The target is a discoidin domain-containing protein from Alistipes, possibly just one domain of it.

Target sequence: MELGRQNLLTLDITKNAYLNLKAEAPANPKQIDRTNWVCSKMDGIEGDANVLKGTAGGDVASNSAPWWVMVDMAATHTLIGAKTTHWASAFAPTQIEVETSADGTNWTSHGVLDVWGGTQNWSFIEPVTCRYLRYTALAPNSRTDITGMFLYEAQ

Starting minibinder: MIEVRIINFPDDEEGIKALIRVLNSLKKKVKDSIDVLVRFEDEDGKVSTVKLELERSGNLSQVKVKESTLEDEDDILDKEYEDEEED

A model of the two together, with the target as the first chain:
């Protein structure tokens, strides 16, 4: 069933319904260890790409779109989603493209998503097996940044 | 629009986890976007509300918080990727 603009649909969740839902739910997300990540960024933008793995302070930033950052996780993982952090909501991208690769050369786009917030969670509808992830900020065409990246797998 | 009612959960953490599981299921079904109204109802009849937008594009989706009467609405986003330990 595809969901869109519809009449009101009501779902009631009680404790017993939650316990059944928990027993049938997908695997819990687990953060992928960032220790061995090799992080990089588009030439000519500001900052240290190691903000992505939490070993540098500050941000990666550009005064214009597009710009990108990339993580080589140094191993293949099956991703279910991500969290990115930004200096503030005013500096967060509002449109992104996420691409993944097994080899760092051949890329698959997973779409272009409108996003919002100084902390942004986004998910893959179907899990993605890859070693490399490239995050491209497409909008706004003004100063935006990223201060961290967290990737999650099912386990 | 979808309304999700979280009824008589023993604490906010379990109620938010229930919401997250429902949202994860809905992400697979949304075409473009849908508004989700969440109502937390306790045993005393107190109601808290959160308005969310669930958006999908290609293989990507995001939950956006639009309005909230919860004291700590960031808990919803924080709990989306919180590990659940099996006992």
């Amino acid at each position: 069933m595809e969901l869109g603009r519809q009449n009101l649909l009501t779902l009631d969740i009680t404790k017993n319904a939650y316990l059944n839902l928990k027993a049938e739910a997908p695997a819990n997300p687990k953060q992928i260890d960032r220790t061995n990540w090799v992080c990089s960024k588009m030439d000519g933008i500001e900052g240290d790409a190691n903000v992505l793995k939490g070993t540098a302070g500050g941000d990666v930033a550009s005064n214009s779109a597009p710009w990108w950052v990339m993580v080589d996780m140094a191993a293949t993982h099956t991703l279910i989603g991500a969290k990115t952090t930004h200096w503030a909501s005013a500096f967060a991208p509002t449109q992104i493209e996420v691409e993944t690769s097994a080899d760092g050369t051949n890329w698959t786009s997973h779409g272009v998503l409108d996003v919002w917030g100084g902390t942004q969670n986004w998910s893959f509808i179907e899990p993605v097996t890859c070693r490399y992830l490239r995050y491209t900020a497409l909008a706004p065409n003004s100063r935006t940044d990223i201060t961290g990246m967290f990737l999650y797998e099912a386990q | 629009m979808i309304e999700v009612r979280i009824i008589n959960f023993p604490d906010d953490e379990e109620g938010i986890k229930a919401l997250i599981r429902v949202l994860n299921s809905l992400k697979k079904k949304v075409k473009d976007s849908i508004d989700v109204l969440v109502r937390f109802e306790d045993e005393d009849g107190k109601v808290s509300t959160v308005k969310l937008e669930l958006e999908r594009s290609g293989n990507l989706s995001q939950v956006k918080v639009k309005e909230s009467t919860l004291e700590d609405e960031d808990d919803i986003l924080d709990k989306e990727y919180e590990d659940e330990e099996e006992d």

All the structures and binding effects that follow are predicted by computation, and none has been measured.

We begin with K17R, L26Y, R56K and E80Y, which together are predicted to impair binding severely. In the parent sequence, our best so far, Arg56 rests against the target's Ile125, while the other swapped residues only graze the surface. The new design has no reliable pose. Bulky tyrosines may crowd the interface edge, but we cannot single out a cause.

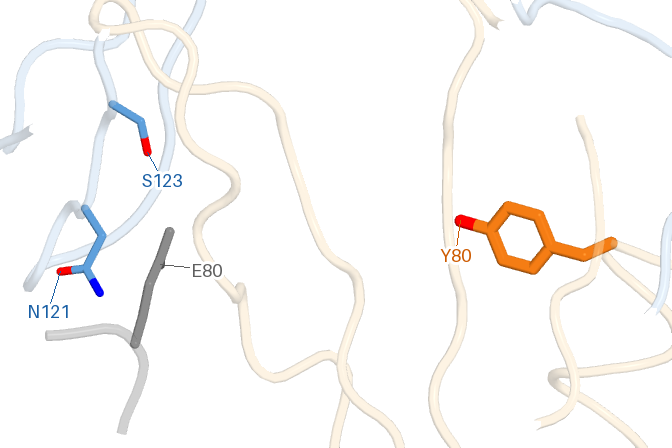
E80Y is overlaid on the parent's pose near target Asn121 and Ser123, with the old side chain gray, the new one orange and target residues blue. Throughout, dashed lines are the polar contacts of just the one model drawn; only those that persist from model to model count as bonds in the text.

S57L, on its own, scores far below the parent sequence. Ser57, in the binder's third strand, hydrogen-bonds to the backbone of target Val112 and touches Leu113. Leucine is larger and has no hydroxyl, which may explain why the model no longer places the binder convincingly.

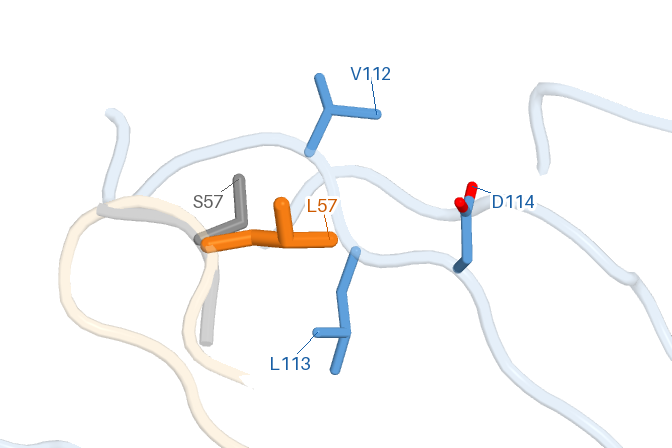
S57L is shown beside target Val112, Leu113 and Asp114.

The swap Q62A is predicted to destabilize the complex greatly. Gln62, in the fourth strand, lies against the target's Val115, and with alanine no dependable pose emerges. A methyl group is probably too short to reach the target here.

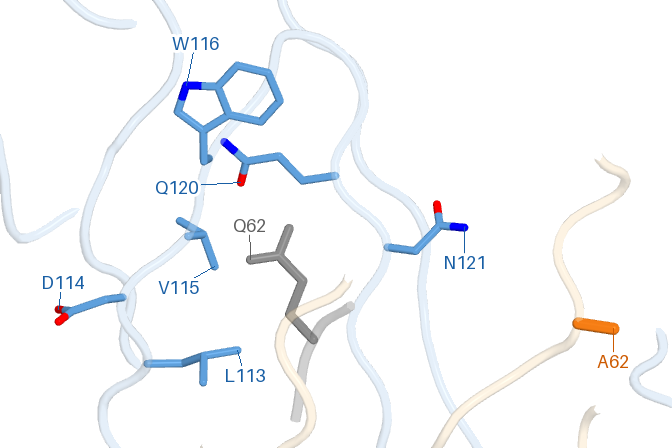
Q62A is overlaid on the parent's pose near target Leu113, Val115 and Trp116.

With E84H, predicted binding is essentially unchanged. Glu84, in the binder's tail, touches target Asn28 and hydrogen-bonds to it through its own backbone. Histidine makes no lasting contact, so this attachment seems dispensable. We keep the parent sequence.

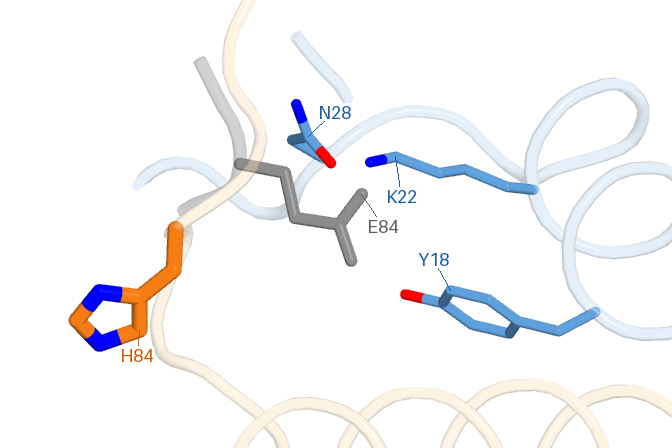
E84H is shown with target Tyr18, Lys22 and Asn28.

Combining I2W, E3D, E14Q and L60I is predicted to impair binding heavily. In the parent, Ile2 touches target Leu9, Glu3 pairs its backbone with Leu9 and Leu11 and hydrogen-bonds to Thr10, and Glu14 skims Tyr18. Leu60 nestles among the target's Val98, His110, Gly111, Leu113, Trp122 and Phe124. The design yields no trustworthy pose. Isoleucine's branch near the backbone might fit that pocket poorly, though the first-strand swaps could matter as much.

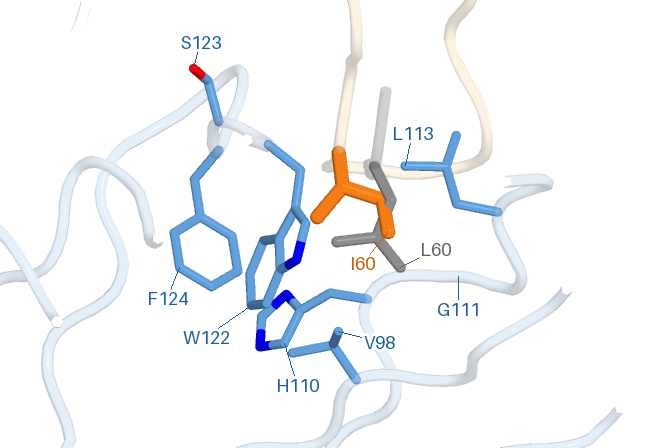
L60I is shown among target Val98, Leu113, Trp122 and Phe124.

Next, F9L, N59A, L77P and E80D score far below the parent sequence. Phe9 normally lies against target Ile13, Thr14 and Tyr18, Leu77's backbone bonds to Asn121, and Glu80 is peripheral. Asn59 anchors a binder loop, with backbone bonds to target His110 and Ile125 and side-chain bonds to the backbone of Ile125 and Glu126. Alanine cannot supply those side-chain bonds, and proline may distort the second helix. Either could contribute to the lack of a settled pose.

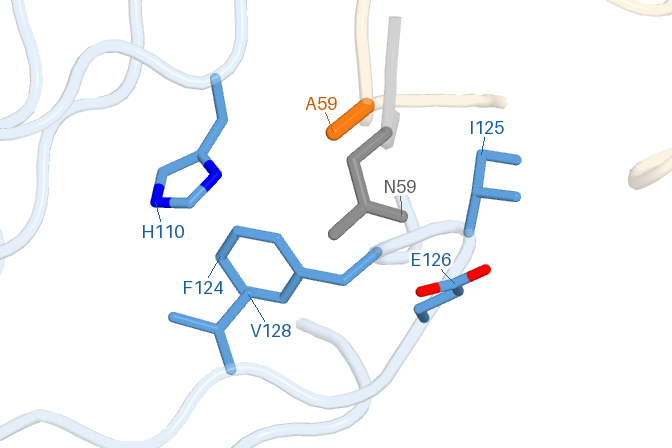
N59A is shown near target His110, Ile125 and Glu126.

The pair R56Q and L60E is predicted to destabilize the complex drastically. Glutamine shortens the side chain that rests on target Ile125, and glutamate brings a charge to the largely hydrophobic pocket that Leu60 fills. No credible pose results. Burying a carboxylate is the likelier problem, although the swaps are not separated.

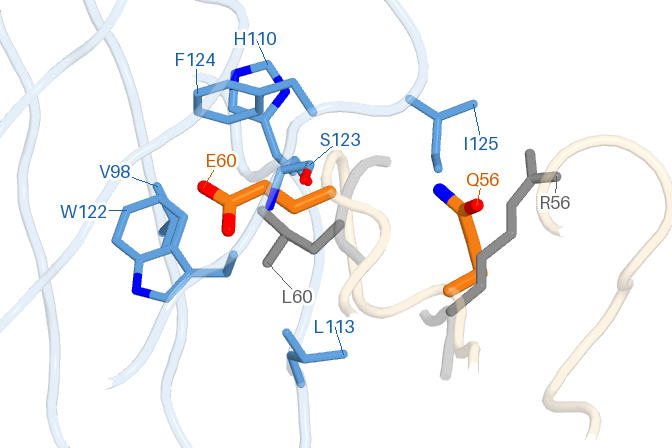
L60E and R56Q are overlaid on the parent's pose near target Leu113, Trp122, Phe124 and Ile125.

A design with R5S, Y81N, E82V and E84Q is predicted to impair binding. Arg5 had backbone pairing with target Leu11 and Ile13 and a salt bridge to Asp12, whereas serine hardly reaches the strand. Tyr81 sat among target Pro29, Gly81, Ala82, Asn121 and Tyr152, of which asparagine retains only Asn121. Gln84 gives up target Asn28, and Val82 picks up Pro29. That small gain apparently cannot offset the losses.

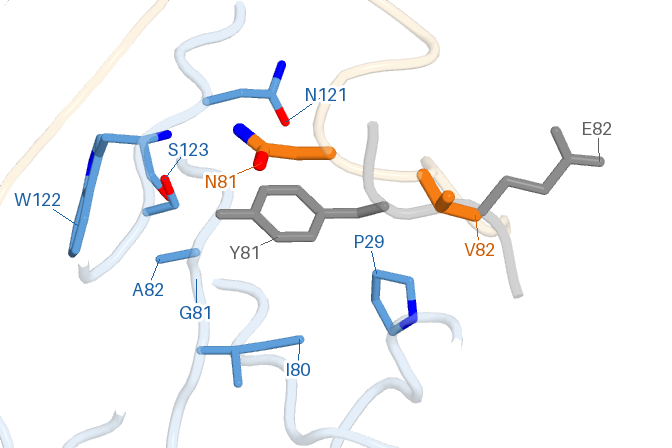
Y81N and E82V are shown near target Pro29, Ala82 and Asn121.

S61F is predicted to improve binding, and it becomes the parent sequence. Like serine, Phe61 pairs its backbone with target Ser123 and touches Ile125, but its ring presumably covers that hydrophobic side chain better. The binder's Lys27 also gains contact with Ile125 and a hydrogen bond to the backbone of Phe124, while Leu60 loses touch with Trp122.

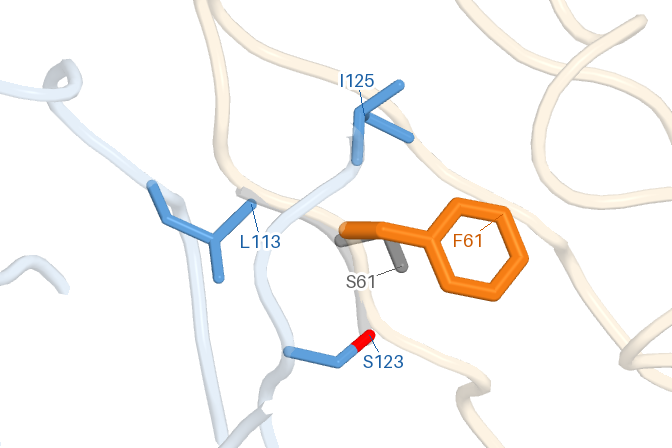
S61F is shown with target Leu113, Ser123 and Ile125.

Adding I6L and K29E gives a design that scores above its parent, and both swaps carry forward. Leu6 meets target Ile13 just as isoleucine did, and neither residue at position 29 holds a steady contact. Elsewhere, the binder's Glu14 gains a salt bridge to target Lys15, and Phe9 leaves Ile13. Contacts at the swapped positions do not explain the gain.

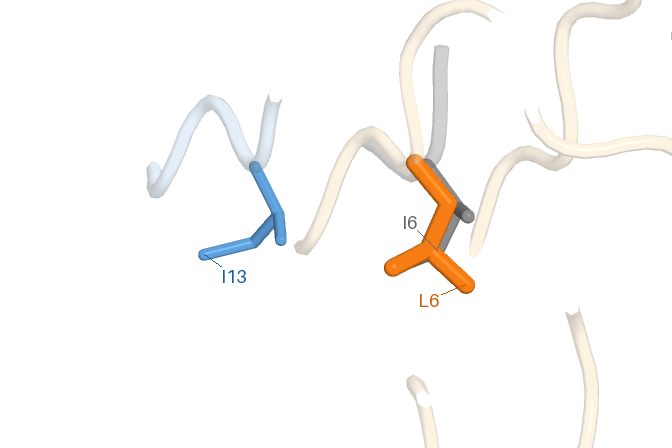
I6L is shown beside target Ile13.

I2K, G58A, N59W and L77K together are predicted to destabilize the complex severely. Lysines replace hydrophobic residues lying against target Leu11 and Asn121. In the loop, alanine restricts the backbone freedom of Gly58, and tryptophan cannot reproduce Asn59's hydrogen bonds around target His110, Ile125 and Glu126. The placement becomes unreliable, possibly for several of these reasons.

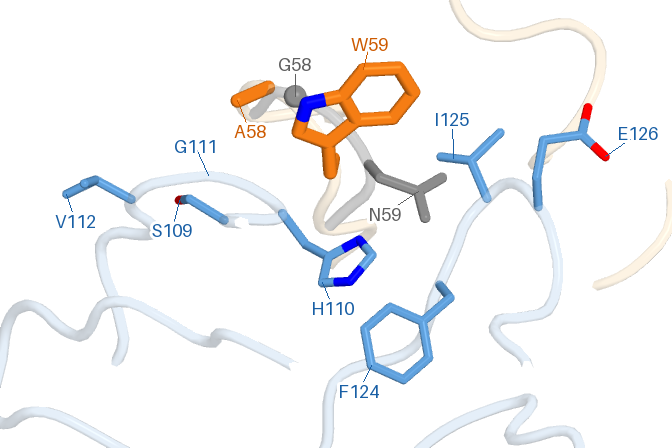
N59W and G58A are overlaid on the parent's pose near target His110, Ile125 and Glu126.

Y81F scores level with the parent sequence. Removing the hydroxyl costs hydrogen bonds to the backbone of target Ala82 and Trp122, yet the ring keeps its neighbors, from Pro29 to Tyr152. The ring therefore seems to be the useful part. The parent stays as it is.

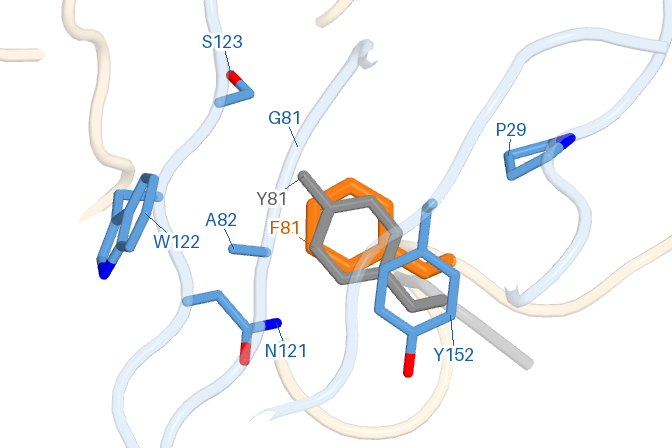
Y81F is shown among target Pro29, Ala82, Trp122 and Tyr152.

For S25V, we see no real change in predicted binding. Serine and valine at this first-helix position both merely brush the target's Leu21, so the extra hydrophobic surface probably has little to cover. The swap is not kept.

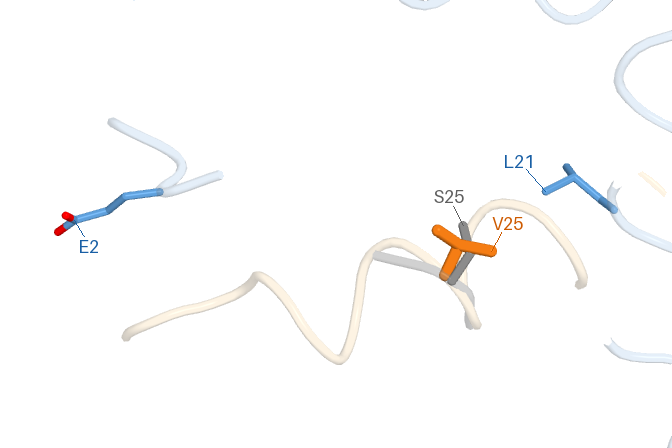
S25V is shown near target Glu2 and Leu21.

The combination I2L, E55K, Q62N and Y81F is predicted to stabilize the complex, giving us a new parent sequence. Leu2 reaches target Leu9 as well as Leu11. Glu55 sat near the like-charged Asp114 of the target, whereas Lys55 forms a salt bridge with it and leans on Trp116. Asn62 trades glutamine's contacts with target Val115 and Asn121 for Leu113, Trp116, Trp122 and a hydrogen bond to Asp114's backbone, a bond the binder's Lys64 loses. Phe81 keeps the ring contacts and was neutral alone. The charge reversal is an attractive explanation, but no design isolates it.

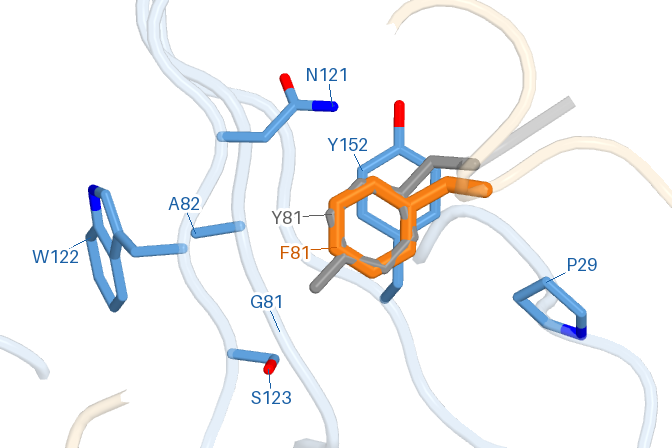
Y81F is shown with target Pro29, Ala82, Asn121 and Tyr152.

L6Y is predicted to impair binding sharply. Leu6 rests on target Ile13, but tyrosine finds no stable contact and the binder shifts. Its Met1 loses backbone pairing with target Leu9, and Leu2 slips off that residue too, although Val22 gains contact with target Leu21. The ring appears too bulky for a site that accepts isoleucine or leucine.

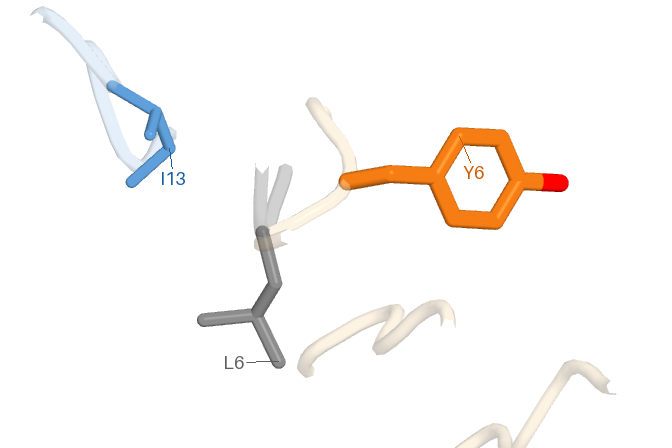
L6Y is shown beside target Ile13.

When L6Y is joined by F61E, N62L and E80R, the design scores far below the parent sequence. Glutamate replaces the ring against target Ile125, leucine lacks Asn62's amide for bonding to Asp114, and arginine replaces Glu80, now hydrogen-bonded to Asn121. No convincing pose remains. Since L6Y is damaging alone, we learn little about the other swaps.

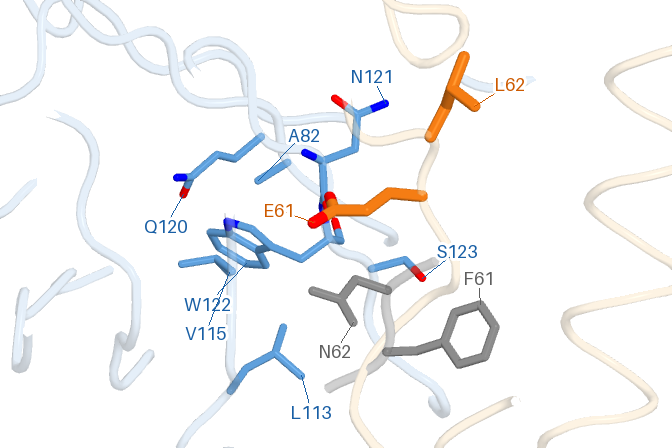
N62L and F61E are overlaid on the parent's pose near target Leu113, Val115, Trp122 and Ser123.

The best design overall carries I2L, I6L, K29E, E55K, S61F, Q62N and Y81F. It scores far above the starting minibinder, with a confidently modelled interface.

Its sequence is: MLEVRLINFPDDEEGIKALIRVLNSLKKEVKDSIDVLVRFEDEDGKVSTVKLELKRSGNLFNVKVKESTLEDEDDILDKEFEDEEED

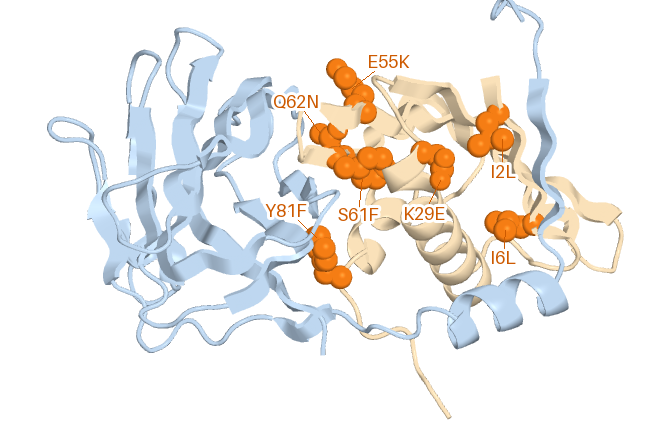
The whole final complex has the target in pale blue, the binder in pale orange and the side chains that differ from the start as orange spheres.

So what does this target want? The predictions favor backbone pairing along two of its edges: binder positions 1, 3, 5 and 7 against target Leu9 to Ile13, and positions 59 and 61 against His110, Ser123 and Ile125. On the first edge, they favor aliphatic side chains at 2 and 6, with Arg5 facing target Asp12. Around the second, they favor a small hydrogen-bonding residue at 57, an aromatic ring at 61 and an amide at 62. The best design also keeps Asn59 and the pocket-filling Leu60, and sets Lys55 against target Asp114, though these are tested only in combinations. Position 81 appears to want a ring, with the hydroxyl optional, while 25 and 84 tolerate the swaps tried.

The clearest things to avoid, on these predictions, are tyrosine at 6, leucine at 57 and alanine at 62. More tentatively, avoid putting a charge into the pocket at 60 or removing the hydrogen bonds of Asn59.